Engineer: The target is a DUF2513 domain-containing protein from Croceicoccus marinus.

Target sequence: MTRDMDTVRSLLLAIAGRSSDQAKEPFNDERFSGDELDFYMPLLSERGLIKTEMFNPLGANNIWLSVRLTWDGHDFLDTIRDDEIWRQTKEGVQKAGGFSLDLLKALAKGLVKKKIETHTGVELDL

Starting minibinder: SSELFERFMAVYHEVEREIAARGASPEQRAAVIQIGILIFRFLAEEEEEGSLSEEELEEFARRIAKAFKDVDPAVDEEKVYNLILAAMRQ

Folding the sequences together gives this model.
């Protein structure tokens, strides 16, 4: 399985959309297979975008528990919520020849900074 | 990540392996997964201060041991109870 930018965004949106009550339950969402969750959840956690607990039942996919965004995860998701920012970010990453979360984050941040500076006339020190 | 959760999960997986080794049915496997979720749910409800009374932990340990025994009568309920208590006291 290879990393897909749209799947990352959709998964972060799904995690962000859970209520406090839903967060007490195992993560379950029909848009994502168990194999996709087992692939993406560790990667997102390693990069500090989510926190989660899990256990691995014998012969089954992991059970993902207490799944929530970190502060950095919320910040990143907020930069890519805008569909035009997301389109431009993906375009830039694709031109670099493959998925890089670091590049994705840097480009999204830069595009948001530029948009704010253009709209407000205020130079941001980021 | 709760250190207590990880210690309980070590016991969970030990019992899970025993049940699987005896040829767990799909229904038994599903029930064992629900026990893992129950452990998380209980500890998450108590997580705010990171402490549970000894009495609460003993009662919970009995509940988990009984749940495993209900899944597979070959489970040694008292052994599981004592393993959970030992994990709790680390």

Analyst: Every structure and every change in binding here is computed, from a model that scores predicted interfaces, and none is measured.

Engineer: The first round swaps S1N/Y12F/I37E into the binder. Ser1 has no lasting contact, Tyr12 in helix 1 rests on the target's Phe55, and Ile37 in helix 2 meets its Pro26 and Phe55. What happens?

Analyst: The variant is far inferior by the score, and no reliable complex emerges. Putting a charged glutamate against two nonpolar rings is a plausible cause, though the swaps aren't separated. The start remains the working design.

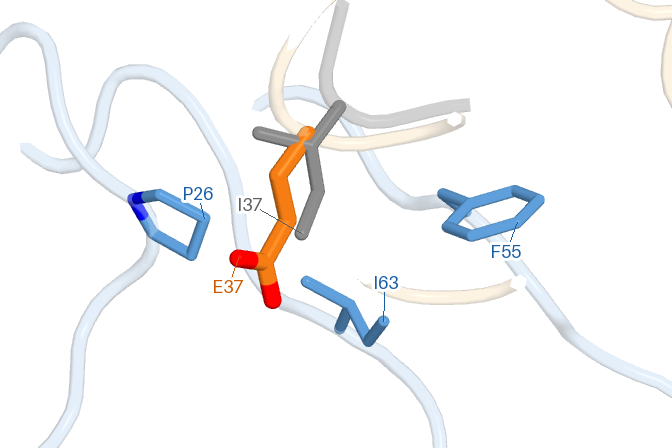
I37E beside the target's Pro26, Phe55 and Ile63, with the old side chain gray, the new one orange and target residues blue. In every panel, a dashed line is a polar contact in that particular model; only those that persist from model to model count as bonds in the text.

Engineer: What about I37V/F40H/L43A, all in helix 2? Phe40 lies against the target's Leu65 and Ser66, while Leu43 has no regular partner.

Analyst: That is superior by the score and becomes the working design. Val37 keeps the contacts with Pro26 and Phe55, and Ala43 stays clear of the target. His40 sits against Glu53 and Leu65 and hydrogen-bonds to Glu53 and Ser66. A ring with polar nitrogens probably suits this partly polar patch, but the gain belongs to the swaps together.

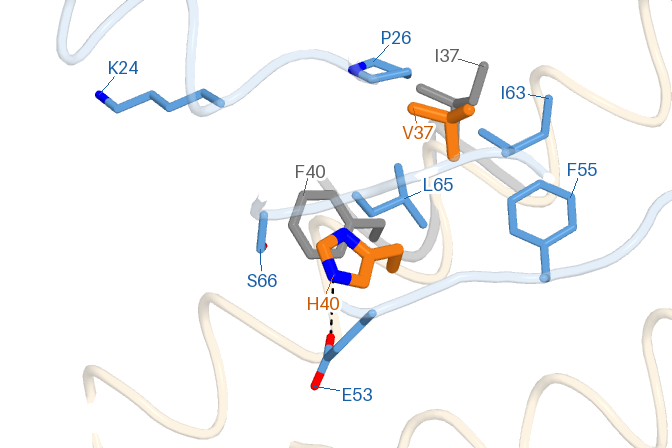
F40H and I37V near the target's Pro26, Glu53, Phe55, Leu65 and Ser66.

Engineer: On that design, take F5V/R29Q/I33M. Phe5 now leans on the target's Phe55, Arg29 hydrogen-bonds to its Leu58 backbone, and Ile33 fits against its Pro57 and Ile63.

Analyst: By the score it is far inferior, with no dependable placement. Losing an aromatic ring, arginine's reach and a compact branched side chain could each weaken the fit.

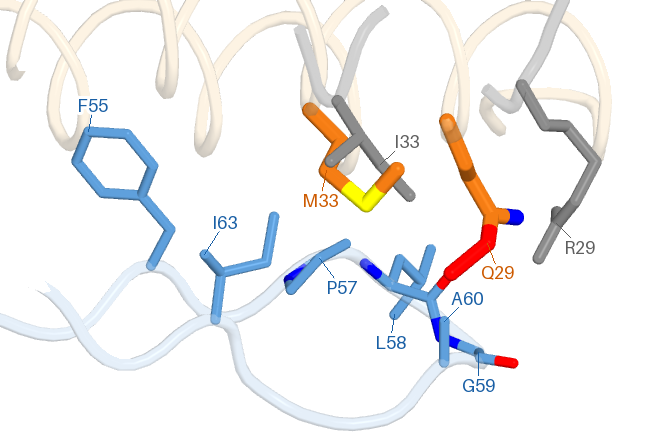
I33M and R29Q by the target's Pro57, Leu58 and Ile63.

Engineer: And E16Y/H40K/R41Q? Besides His40's bonds, that involves Glu16 in helix 1, which lies along the target's Pro57 and Leu58 and hydrogen-bonds to the Leu58 backbone. Arg41 forms a salt bridge with its Glu25.

Analyst: Far inferior again, and the model can't settle on a complex. Several polar links are disturbed at once, and neutral glutamine cannot form a salt bridge.

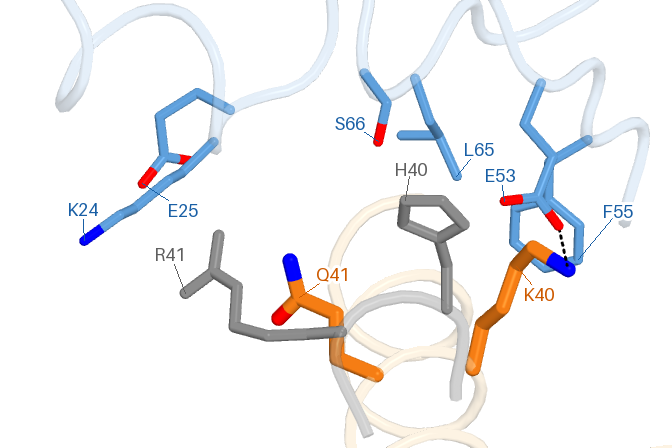
H40K and R41Q near the target's Glu25, Glu53, Leu65 and Ser66.

Engineer: How does S2A/Y12F/E16G fare? Ser2 only brushes the target's Glu53, Tyr12 is on Phe55, and Glu16 holds the Leu58 backbone.

Analyst: It scores as far inferior. Ala2 and Phe12 keep the contacts of the residues they replace, but Gly16 loses the hydrogen bond and Pro57, and merely grazes Leu58. That points toward Glu16, whose carboxylate can accept a bond from a backbone amide. Glycine also tends to loosen a helix.

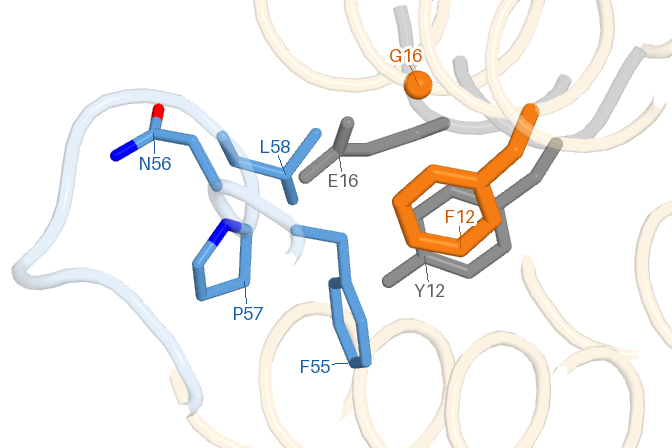
E16G and Y12F beside the target's Phe55, Pro57 and Leu58.

Engineer: V37I/H40F/K79E restores the original residues at Val37, by the target's Pro26 and Phe55, and His40, bonded to Glu53 and Ser66. Lys79 in helix 4 has no stable contact.

Analyst: The result is far inferior to the working design. Ile37 meets the same partners and Glu79 meets none. Phe40 lies against Glu53, Leu65 and Ser66 but cannot make histidine's hydrogen bonds. That supports their value, although the other swaps may contribute.

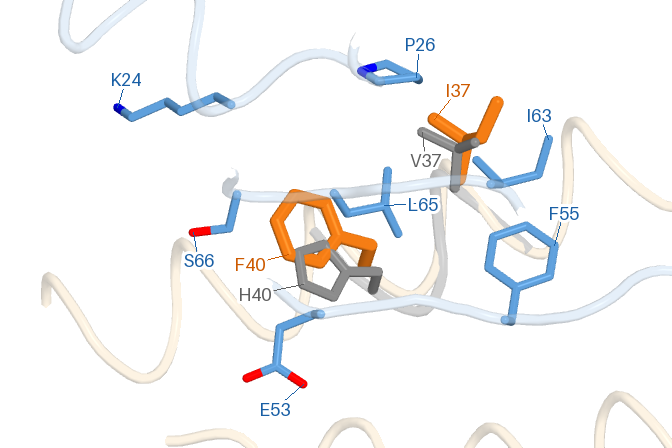
H40F and V37I near the target's Pro26, Glu53, Phe55, Leu65 and Ser66.

Engineer: Next is F5Y/E16L/R29A. Phe5 touches the target's Phe55, and both Glu16 and Arg29 bond to its Leu58 backbone.

Analyst: The score puts it far below the working design, and its position on the target is uncertain. Neither leucine nor alanine has a side chain that can hydrogen-bond, so the hold on that target loop is probably lost.

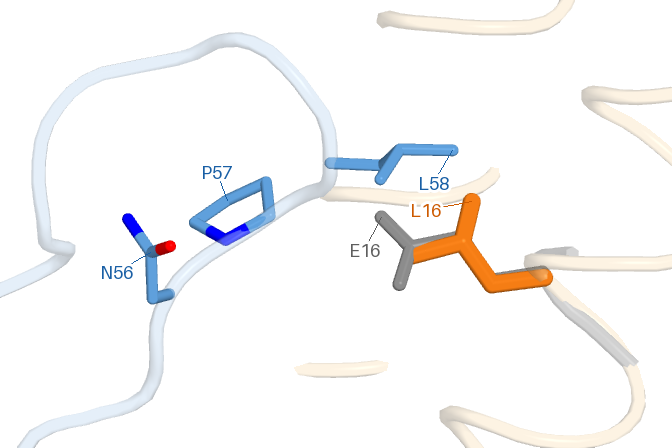
E16L by the target's Asn56, Pro57 and Leu58, with the variant overlaid on the earlier design's pose.

Engineer: Suppose it's F5Y/E16K/V37I, changing Phe5 and Val37 around the target's Phe55, and Glu16 at Leu58, while Arg29 stays.

Analyst: Also far inferior, with no trustworthy complex. Keeping Arg29 is not enough here. Lysine reverses the charge at binder position 16 and cannot accept a hydrogen bond as glutamate does, which may be part of the cost.

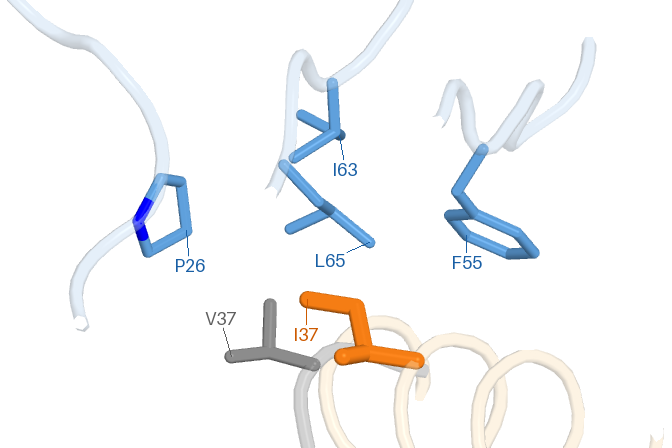
V37I among the target's Pro26, Phe55, Ile63 and Leu65.

Engineer: What does F5I/H40Y/R41H do? The old residues supply contact with the target's Phe55, the bonds to Glu53 and Ser66, and the Glu25 salt bridge.

Analyst: It is inferior by the score, though less drastically. Ile5 loses regular contact. Tyr40 still covers Glu53 and Leu65 but makes neither hydrogen bond, so a polar ring alone seems insufficient. His41 trades the salt bridge for a bond to the target's Lys24 backbone, which may partly compensate.

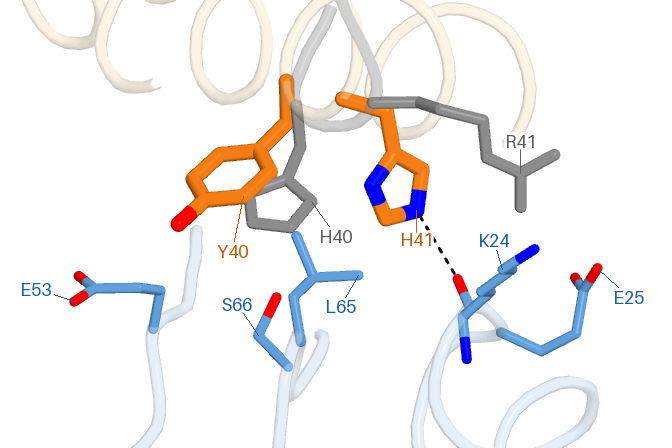
H40Y and R41H near the target's Lys24, Glu25, Glu53, Leu65 and Ser66.

Engineer: Then F5Y/R29H/R41H, replacing the ring on the target's Phe55 and the arginines that reach its Leu58 and Glu25?

Analyst: This one comes out far inferior. Tyr5 only skims Met54, Phe55 and Leu65, His29 skims Leu58, and His41 skims Lys24 and Glu25. Histidine is shorter than arginine and mostly neutral, which probably explains the missing polar links. Its bond to Lys24 doesn't recur.

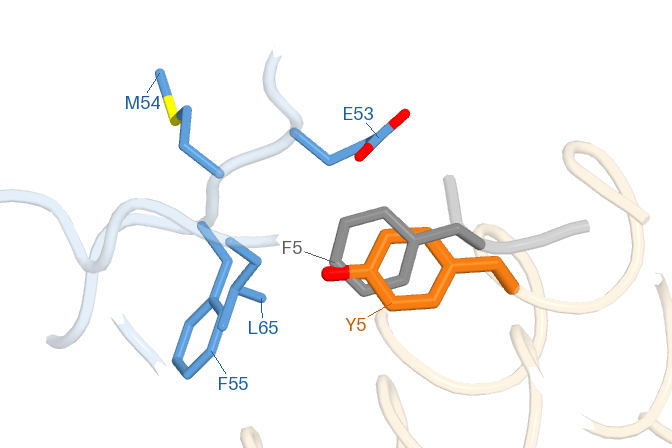
F5Y beside the target's Glu53, Met54, Phe55 and Leu65.

Engineer: Consider S1N/E16W/H40T. In the working design Ser1 hydrogen-bonds to the target's Glu53, as His40 does, and Glu16 bonds to Leu58.

Analyst: The score rates it far inferior, and no convincing pose is found. Threonine may be too short to span Glu53 and Ser66, while tryptophan offers bulk but no carboxylate for Leu58.

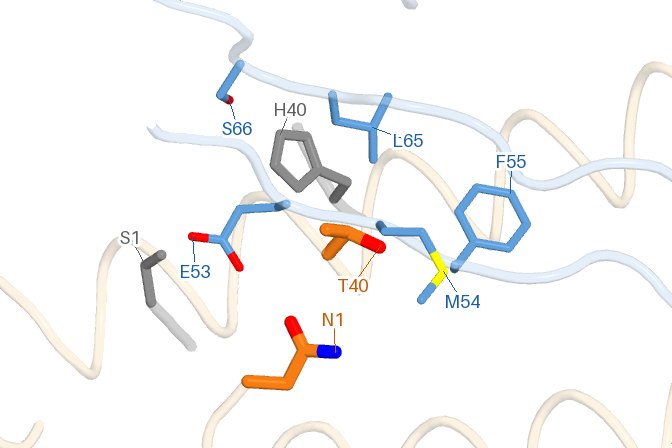
H40T and S1N near the target's Glu53, Leu65 and Ser66.

Engineer: And S1M/M9K/H40W? Ser1 and His40 share the target's Glu53, and Met9 in helix 1 lies on its Phe55.

Analyst: It is about level by the score, so the working design stays. Trp40 keeps the bonds to Glu53 and Ser66 and spreads over Lys24, Glu25, Leu65 and Ser66. Like histidine, it has a ring NH, which may be what this site favors. Lys9 still lies on Phe55 and adds a bond to the Met54 backbone, and the binder's Phe5 gains Leu65. Met1 loses serine's bond and only brushes Lys51, Glu53 and Arg68. Gains and losses may cancel.

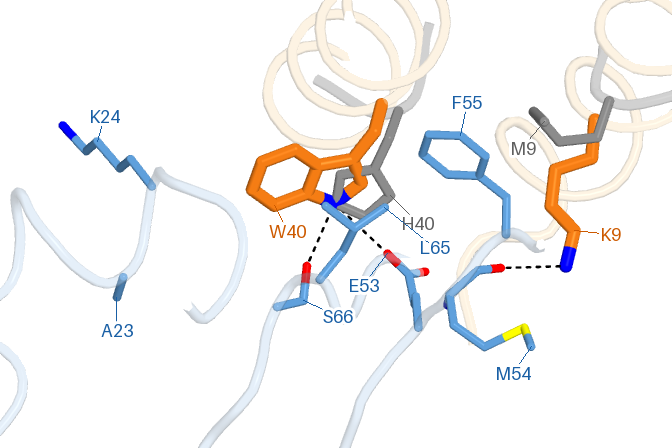
H40W and M9K by the target's Lys24, Glu53, Met54, Phe55, Leu65 and Ser66.

Engineer: What of E16M/R29T/V37S? Glu16 and Arg29 bond to the target's Leu58, and Val37 sits against its Pro26 and Phe55.

Analyst: Far inferior by the score, without a credible complex. Methionine lacks the carboxylate, threonine lacks arginine's length, and serine puts a small polar group on a nonpolar patch. Any of these could matter.

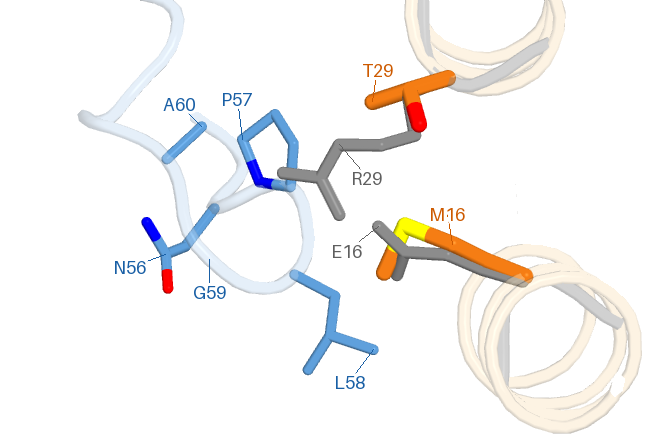
E16M and R29T near the target's Pro57 and Leu58, with the variant overlaid on the earlier design's pose.

Engineer: Now V37I/H40Q/V80A. Val37 touches the target's Pro26 and Phe55, His40 links Glu53 and Ser66, and Val80 in helix 4 has no consistent contact.

Analyst: That ranks as far inferior, and the placement is unresolved. Glutamine can hydrogen-bond but may not replace a rigid ring. Ala80 could also affect the binder's own fold.

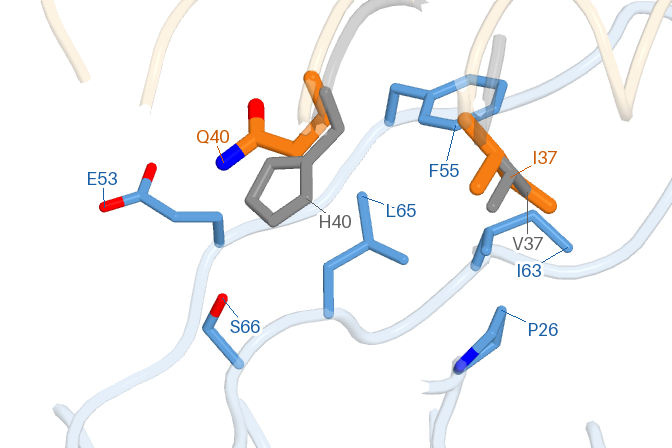
V37I and H40Q near the target's Pro26, Glu53, Phe55, Leu65 and Ser66.

Engineer: How about A44V/L57K/F60K? The binder's Ala44 is in helix 2, its Leu57 and Phe60 are in helix 3, and none regularly contacts the target.

Analyst: The score finds it superior, and these swaps are carried into the working design. Val44 just grazes the target's Ser66, and neither lysine engages the target. The binder's Phe5 gains contact with Glu53 and Met54. The helices may settle differently, but the contacts don't clearly explain the gain.

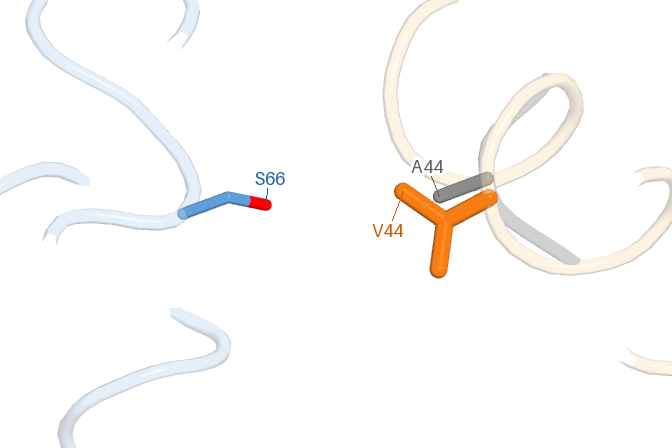
A44V next to the target's Ser66.

Engineer: From there, take I33Y/V37M/H40V. Ile33 meets the target's Pro57 and Ile63, Val37 now meets just Pro26, and His40 retains its bonds.

Analyst: It is far inferior by the score, with no well-defined complex. The larger tyrosine and methionine may crowd the nonpolar patch, and valine cannot bond to Glu53 or Ser66.

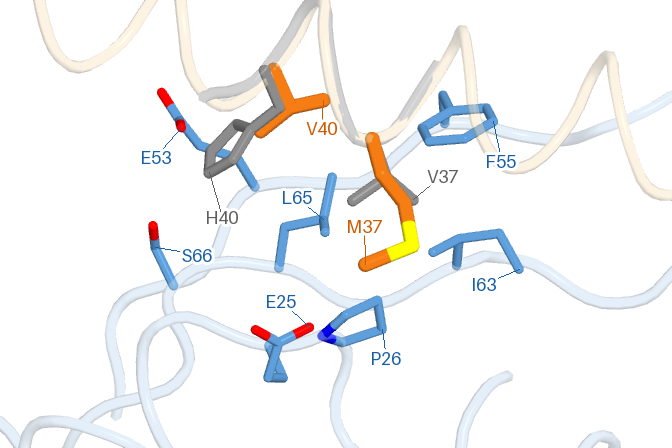
H40V and V37M near the target's Pro26, Glu53, Leu65 and Ser66, with the variant overlaid on the earlier design's pose.

Engineer: Which design is best overall?

Analyst: The one carrying I37V/F40H/L43A and A44V/L57K/F60K. It is superior to the start by the score, and its interface is predicted with confidence.

Final sequence: SSELFERFMAVYHEVEREIAARGASPEQRAAVIQIGVLIHRFAVEEEEEGSLSEEEKEEKARRIAKAFKDVDPAVDEEKVYNLILAAMRQ

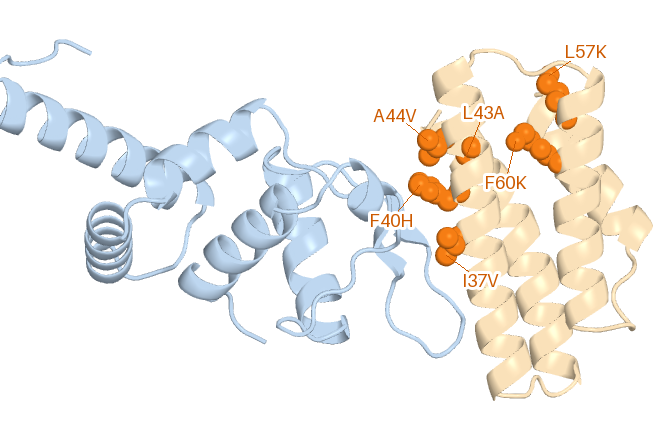
The whole final complex, with the target pale blue, the binder pale orange and side chains that differ from the start as orange spheres.

Engineer: So what does this target want from a binder?

Analyst: The predictions favor covering the target's Phe55 with the binder's Phe5, Met9 and Tyr12, though lysine at position 9 is tolerated in one combination. They favor compact nonpolar residues in helix 2, with Ile33 against the target's Pro57 and Ile63 and Val37 against its Pro26.

Around that patch, they favor Glu16 bonding to the target's Leu58 backbone, Arg41 pairing with its Glu25, and a ring at binder position 40 that bonds to both Glu53 and Ser66, as histidine and tryptophan do. Arg29 also looks worth keeping, although its bond to Leu58 is not among the final contacts.

They disfavor replacing Phe5, Glu16 or either of those arginines, enlarging position 33, and making position 37 polar. Since every round combines swaps, these preferences are inferred from patterns, and none is established for a single residue.